# Mutating a nanobody against a DUF4177 domain-containing protein

The target was a DUF4177 domain-containing protein from Bacillaceae.

Target sequence: METKLYYDYCVHKIKGSLDDKGPLAELEKNLKLQGEDGYRLINAIPQVYEGSTESTILIFELEYEDKA

Starting nanobody (numbered sequentially, like the target): QVQLQESGGGLVQPGGSLRLSCAASGRTSGYRAMSWFRQAPGKEREFVAVAMLRSGNTFYADSVQGRFTVSRDDAKNTVYLQMNSLKPEDTAVYYCAIGRRPRRISDYDYWGQGTQVTVSA

Predicted starting complex, target first:
């Protein structure tokens, strides 16, 4: 049976500015939990409105093997 | 080493709802995923839904997306499957499993004995 590598993607949104202690702590906790499940952060996208960061979108990937 | 016990199955009319539970006991460290699979008569066991144990990420088979919700109670080491808008095609034995990766049946090391769900008029 042939197999191929595939990727699952998950998104987590952190409200507020990462300059602030609360959102930064949420980022650190989320990265830890995602990493424990085997996910890697591949992008972080700030959402800016009228000059202020309202949130940051994190995109994670998990590599897996399945039938081709 | 890990024991899984499903409950909550039964007979329900089309359009109805059921909530399945799966309680895990024993040594669960080192596993990343708790999942629901199902097997209808004469068919292969198929993936239904998974809850990732640390991140909380969830994934669903296309056939149940939007109708079923998997959730987890970390304190009780229990995973739930809320099944809404049930169809006759959902009739199957539903199995809980715990394993290392979210999708492949071979990555699940321990399985419950299953609970029957029957959807009929």
């Amino acid at each position: 049976m042939e197999t191929k590598l595939y990727y699952d993607y998950c998104v987590h949104k952190i409200k507020g500015s990462l300059d602030d202690k609360g959102p930064l702590a949420e980022l650190e906790k989320n990265l830890k939990l995602q990493g424990e499940d085997g996910y890697r952060l591949i992008n972080a996208i700030p959402q800016v409105y009228e000059g202020s960061t309202e949130s940051t979108i994190l995109i994670f990937e998990l590599e897996y093997e399945d039938k081709a | 080493q890990v024991q899984l016990q499903e409950s909550g199955g039964g007979l329900v009319q089309p359009g109805g709802s059921l909530r399945l539970s799966c309680a895990a006991s024993g040594r669960t460290s080192g596993y990343r995923a708790m999942s629901w699979f199902r097997q209808a008569p004469g068919k292969e066991r198929e993936f239904v839904a998974v809850a990732m144990l640390r991140s909380g990420n969830t994934f669903y088979a296309d056939s149940v997306q939007g109708r079923f919700t998997v959730s987890r109670d970390d304190a009780k080491n229990t995973v739930y499957l809320q099944m809404n808008s049930l169809k006759p095609e959902d009739t199957a034995v539903y199995y809980c499993a715990i394993g290392r990766r979210p999708r492949r049946i071979s990555d699940y090391d321990y399985w419950g004995q299953g609970t029957q769900v029957t959807v009929s008029a």

All structures and binding changes below were computed, and none was measured.

## Arg32 to Leu, Leu53 to His, Asn57 to Phe

The binder's Arg32 (CDR1) rested against target Asp37, which Leu53 (CDR2) only grazed. Asn57 (CDR2) touched the target's Cys10 and Tyr39 and hydrogen-bonded to its Gln34.

This variant was predicted to bind worse than the start and could not be placed reliably. Phenylalanine cannot make Asn57's hydrogen bond, one possible cause among three mutations.

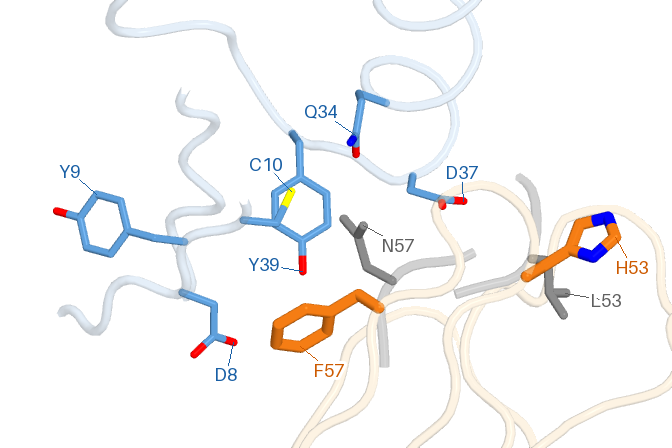
Asn57 to Phe and Leu53 to His near target Cys10, Gln34, Asp37 and Tyr39, with old side chains gray, new ones orange and target residues blue. Only one of the repeated predictions is pictured each time, with dashes for its possible hydrogen bonds; the text counts only contacts that most of the models share.

## Leu53 to Tyr, Arg54 to Phe, Arg104 to Asn

Next to Leu53, binder Arg54 lay against target Leu33, Glu36 and Asp37, forming a salt bridge with Glu36. In CDR3, Arg104 touched target Asp66 and held Glu65 through a salt bridge and a backbone hydrogen bond.

These mutations were expected to leave affinity about the same, and were not kept. Tyr53 still only brushed Asp37, Phe54 covered the same residues as arginine, and Asn104 retained the backbone bond. Both salt bridges seemed dispensable.

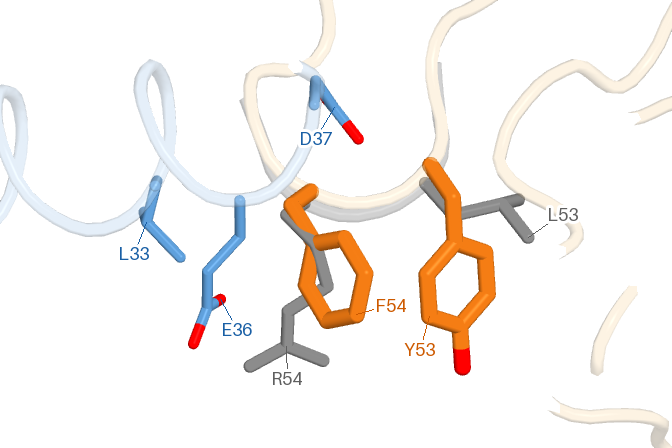
Arg54 to Phe and Leu53 to Tyr beside target Leu33, Glu36 and Asp37.

## Leu53 to Tyr, Arg54 to Phe

The same two CDR2 residues, beside target Glu36 and Asp37, changed while binder Arg104 stayed.

According to the prediction, this variant bound much like the start, which remained the best design so far. Phe54 touched Glu36 and Asp37 but not Leu33. Comparison with the previous variant suggested that arginine and asparagine served about equally at 104.

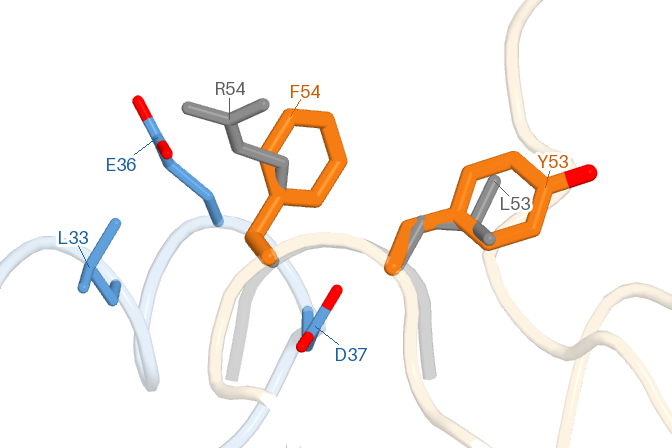
Arg54 to Phe and Leu53 to Tyr with target Leu33, Glu36 and Asp37.

## Ser55 to Asp, Gly56 to Phe

Binder Ser55 touched target Gln34 and hydrogen-bonded to Asp37. Gly56 had only slight contact with Asp37.

The pair gave a worse predicted binder, with no dependable placement. Asp55 may have been repelled by Asp37, or losing glycine may have strained the CDR2 turn.

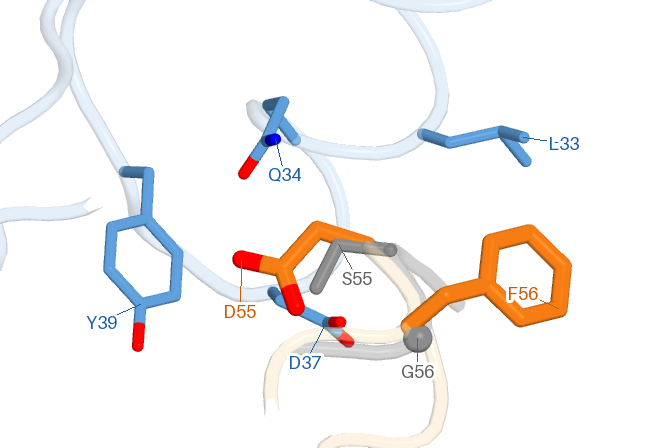
Ser55 to Asp and Gly56 to Phe, overlaid on the earlier pose near target Gln34 and Asp37.

## Arg32 to Trp, Met52 to Leu

Both binder residues leaned on target Asp37, and Met52 also met Tyr39.

The modelled interface was worse, and its geometry uncertain. Bulky tryptophan or branched leucine may have fitted poorly where flexible side chains had been.

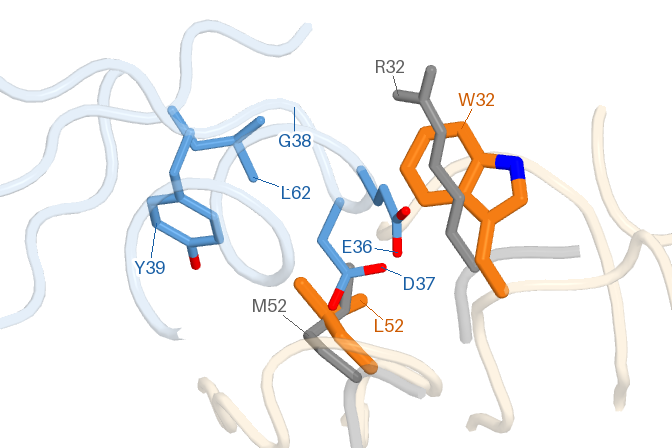
Met52 to Leu and Arg32 to Trp near target Asp37 and Tyr39.

## Arg54 to Phe, Phe59 to Met, Asp107 to Thr

Binder Arg54 paired with target Glu36, while Phe59 lay across target Asp8, Cys10 and Tyr39. Asp107, in CDR3, had no consistent contact.

These mutations were expected to raise affinity greatly, and the variant became the best design so far. Phe54 kept arginine's neighbors, Met59 touched Asp8 and Cys10, and Thr107 reached target Asp66. Since Phe54 had appeared in two neutral variants, the other mutations were likelier sources of the gain. Removing a negative charge near Asp66 plausibly helped.

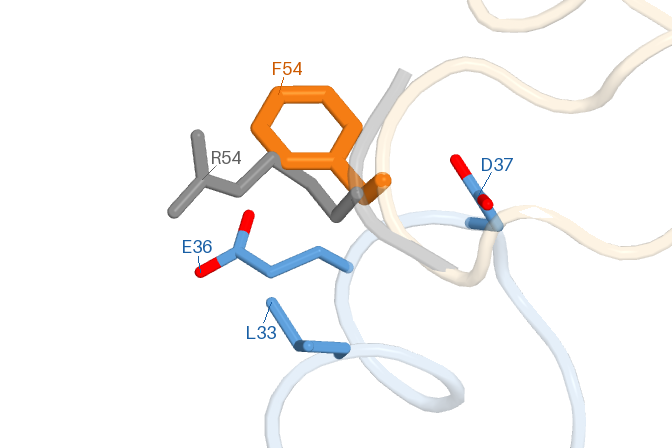
Arg54 to Phe against target Leu33, Glu36 and Asp37.

## Arg32 to Lys, Phe54 to Leu, Arg101 to Lys

Binder Arg32 now touched target Asp37 and hydrogen-bonded to the Glu36 backbone. Phe54 covered target Leu33, Glu36 and Asp37, and Arg101 (CDR3) lay against target Leu62 and Tyr64.

The prediction put this variant below the best design so far. The binder shifted, Lys32 lost Asp37, Leu54 lost Leu33, and Lys101 made no lasting contact. Both lysines preserved the charge, so side-chain shape and reach may have mattered more.

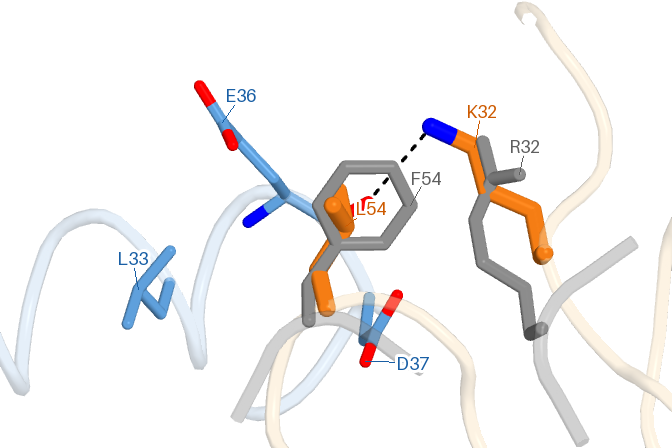
Phe54 to Leu and Arg32 to Lys near target Leu33, Glu36 and Asp37.

## Ser55 to His, Asn57 to Arg

Binder Ser55 hydrogen-bonded to target Asp37, and Asn57 to target Gln34.

The result was a far worse predicted binder, without a trustworthy pose. As in the first variant, a larger residue had replaced Asn57, perhaps crowding Cys10 and Tyr39, though His55 could also have been responsible.

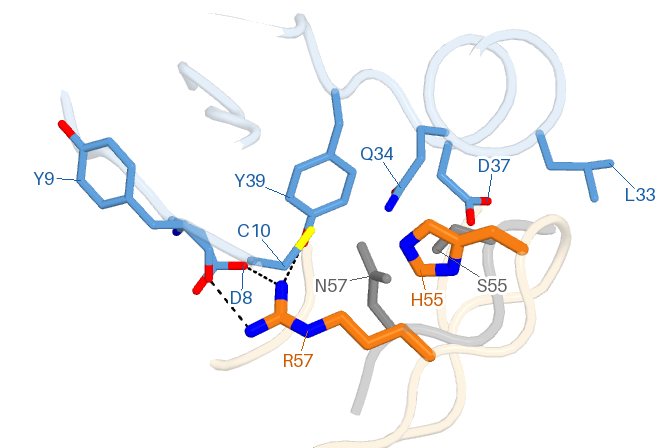
Ser55 to His and Asn57 to Arg near target Cys10, Gln34, Asp37 and Tyr39.

## Arg32 to Thr, Arg104 to Asn

Binder Arg32 met target Glu36 and Asp37. Arg104 touched target Tyr64, hydrogen-bonded to Tyr6 and the Lys67 backbone, and formed a salt bridge with Asp66.

The modelled interface improved, and both mutations were carried forward. Thr32 still touched Asp37, while Asn104 only skimmed target Thr3, Glu65 and Asp66. Those sparser contacts did not explain the gain. The loops may have settled better, as binder Arg101 gained a hydrogen bond to the target's Glu63 backbone and Met59 reached Tyr64.

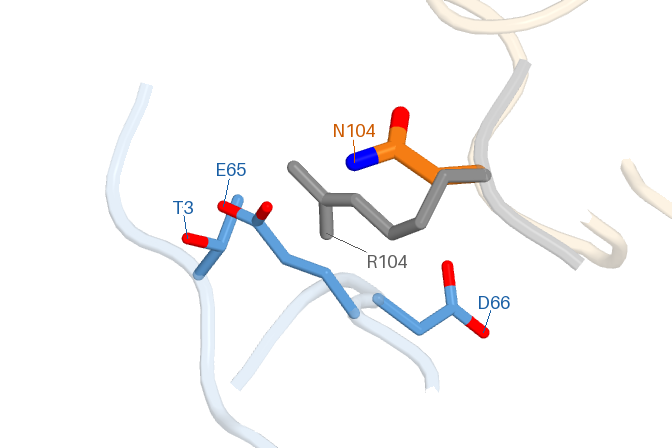
Arg104 to Asn near target Thr3, Glu65 and Asp66, with the old binder overlaid on the new pose.

## Leu53 to Ile, Asn104 to Asp

Both binder residues made light contact, Leu53 with target Asp37 and Asn104 with target Thr3, Glu65 and Asp66.

These mutations were expected to lower affinity sharply. Ile53 grazed Asp37 as before, but Asp104 put a negative charge close to Glu65. Repulsion was the likely cause, since positive and neutral residues had both been tolerated there.

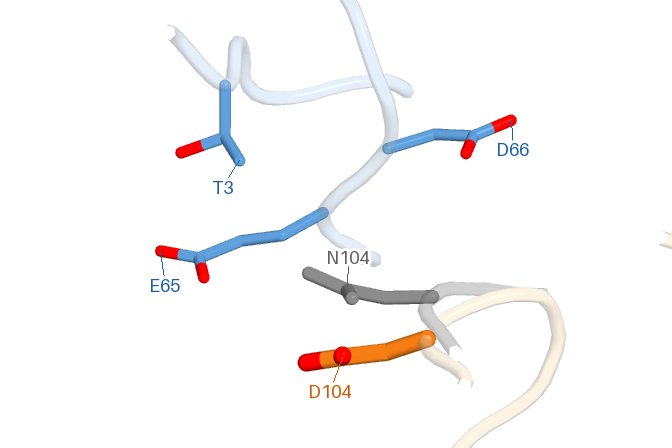
Asn104 to Asp near target Thr3, Glu65 and Asp66.

## Ser55 to Lys, Arg101 to Leu

Binder Ser55 sat against target Gln34 and Asp37, and Arg101 hydrogen-bonded to the target's Glu63 backbone.

According to the prediction, this variant bound far worse than the best design so far, and no convincing arrangement emerged. Leucine's side chain cannot make that hydrogen bond, and any attraction between Lys55 and Asp37 apparently did not compensate.

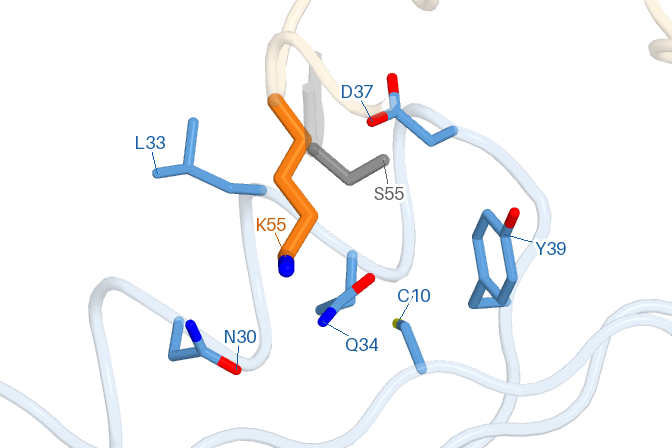
Ser55 to Lys near target Leu33, Gln34 and Asp37.

## Phe54 to His, Ser55 to Trp

Binder Phe54 lay on target Leu33, Glu36 and Asp37, while little Ser55 reached only Gln34 and Asp37.

This pair made a better predicted binder and became the best design so far. His54 kept phenylalanine's contacts and added a hydrogen bond to Asp37. Trp55 gave up serine's side-chain bond but spread across target His12, Asn30, Leu33 and Gln34, and binder Leu53 gained a backbone bond to Asp37. The broad indole ring probably covered surface that aspartate, histidine and lysine could not, although each had been tried alongside another mutation.

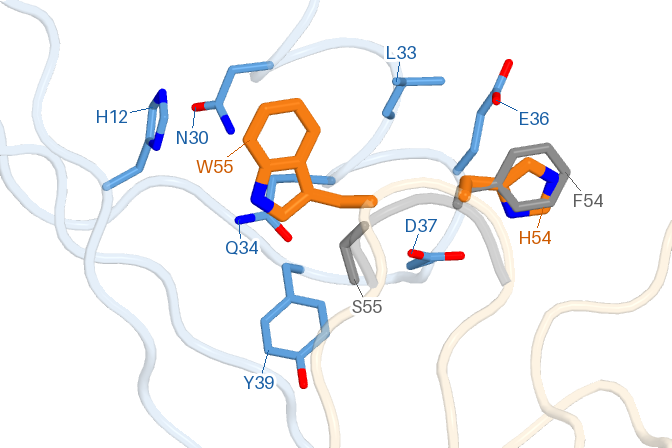
Ser55 to Trp and Phe54 to His against target His12, Asn30, Leu33, Gln34 and Asp37.

## Trp55 to Ser, Met59 to Phe

Binder Trp55 covered the target patch around His12 and Leu33, and Met59 touched target Asp8 and Tyr64.

With both starting residues restored, the modelled interface was far worse. Ser55 regained its side-chain bond to Asp37 but lost His12, Asn30 and Leu33. Phe59 lost Tyr64, and Leu53's backbone bond disappeared. The reduced coverage likely outweighed the recovered bond.

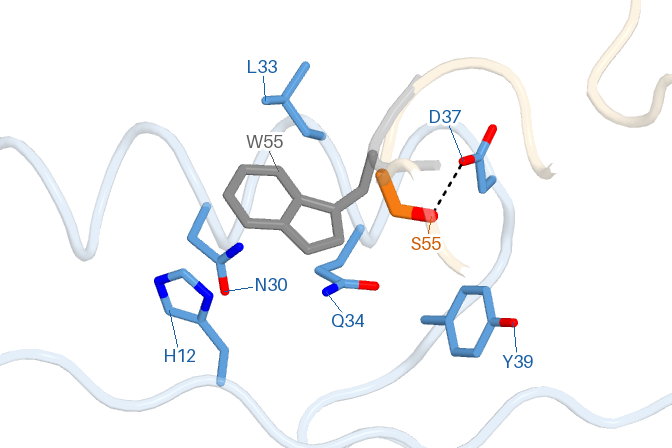
Trp55 to Ser near target His12, Asn30, Leu33, Gln34 and Asp37.

## Thr32 to Ala, Arg103 to Asn

Binder Thr32 by now only brushed target Glu36 and Asp37. Arg103 lay against target Tyr64 and formed a salt bridge with Asp66.

These mutations were expected to reduce affinity greatly, and the binder's position became uncertain. Arg103 had the more substantial contacts, making its loss the likelier cause.

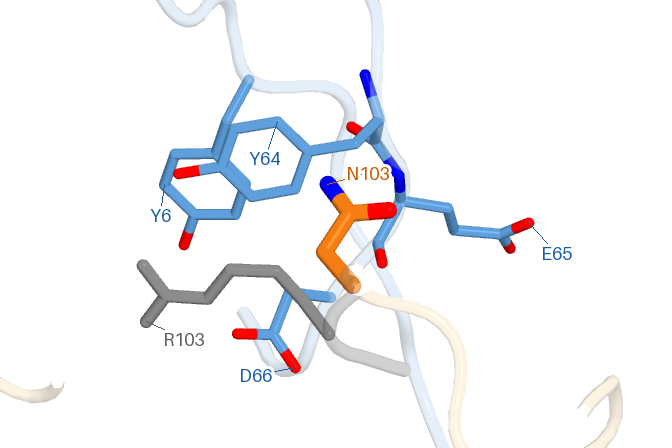
Arg103 to Asn, overlaid on the earlier pose near target Tyr64 and Asp66.

## His54 to Arg, Trp55 to Ser

Binder His54 hydrogen-bonded to target Asp37, while Trp55 extended toward target His12 and Asn30.

The prediction had this variant binding worse than the best design so far. Arg54 recovered its salt bridge with Glu36, but tryptophan's wider contacts and Leu53's backbone bond vanished again. Both variants that removed Trp55 declined, supporting its importance. This decline was the smaller, hinting that Met59, retained here, also helped.

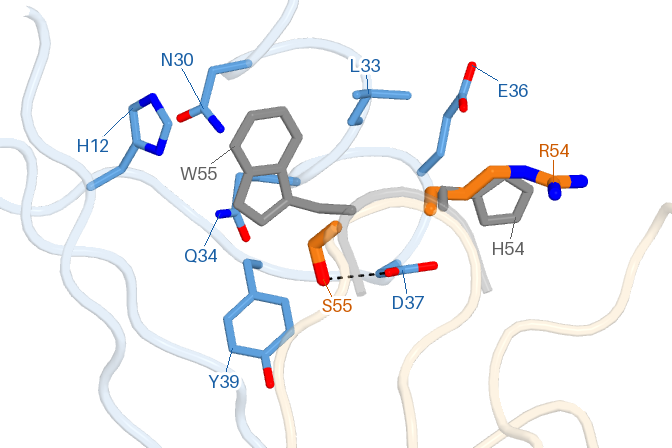
Trp55 to Ser and His54 to Arg near target His12, Leu33, Glu36 and Asp37.

## Arg101 to Tyr, Arg103 to Asp

Binder Arg101 held the target's Glu63 backbone, and Arg103 paired with target Asp66.

The outcome was a much poorer predicted binder that could not be docked with confidence. Asp103 probably turned attraction into repulsion along this acidic strand, and Tyr101 removed another positive charge.

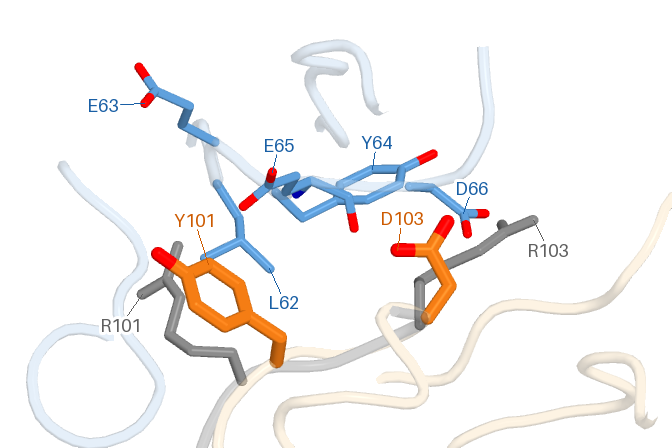
Arg101 to Tyr and Arg103 to Asp, overlaid on the earlier pose near target Glu63, Tyr64, Glu65 and Asp66.

## The final design

The best design overall came from the Phe54 to His, Ser55 to Trp variant: QVQLQESGGGLVQPGGSLRLSCAASGRTSGYTAMSWFRQAPGKEREFVAVAMLHWGNTMYADSVQGRFTVSRDDAKNTVYLQMNSLKPEDTAVYYCAIGRRPRNISTYDYWGQGTQVTVSA

It differed from the start by Arg32 to Thr, Arg54 to His, Ser55 to Trp, Phe59 to Met, Arg104 to Asn and Asp107 to Thr. It was predicted to bind far better, with a confidently modelled interface.

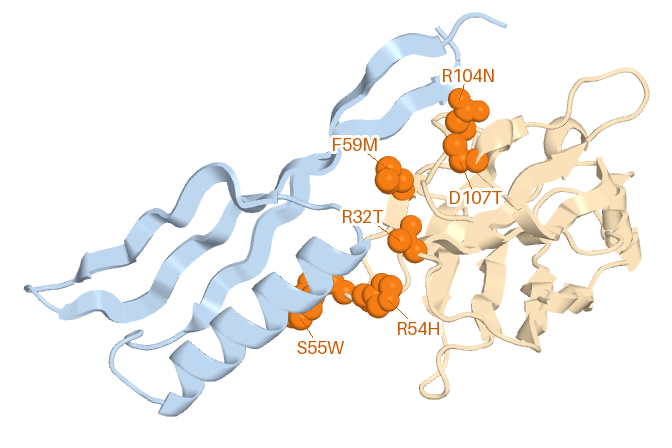
The final complex, with the target pale blue, the binder pale orange and side chains that differ from the start as orange spheres.

## What this target wants from a binder

In CDR2, the predictions favored gripping target Asp37 with the backbone of binder residues 53 to 55, supported by Met52 and a hydrogen-bonding ring, histidine, at 54. They favored a large aromatic at 55 over target His12, Asn30, Leu33 and Gln34, a compact amide at 57 bonding to Gln34, and flexible methionine at 59 against Asp8 and Tyr64.

In CDR3, they favored arginines at 101 and 103 facing the target strand from Glu63 to Asp66, with Pro102 against Leu62 and small, neutral polar residues at 104 and 107. Threonine fared best at CDR1 position 32, and framework Glu44 paired with target Lys67.

The predictions disfavored introducing acidic residues at 55, 103 or 104, enlarging Asn57, and replacing Arg101 or Arg103. Because mutations always came in groups, these preferences remain inferences about individual positions.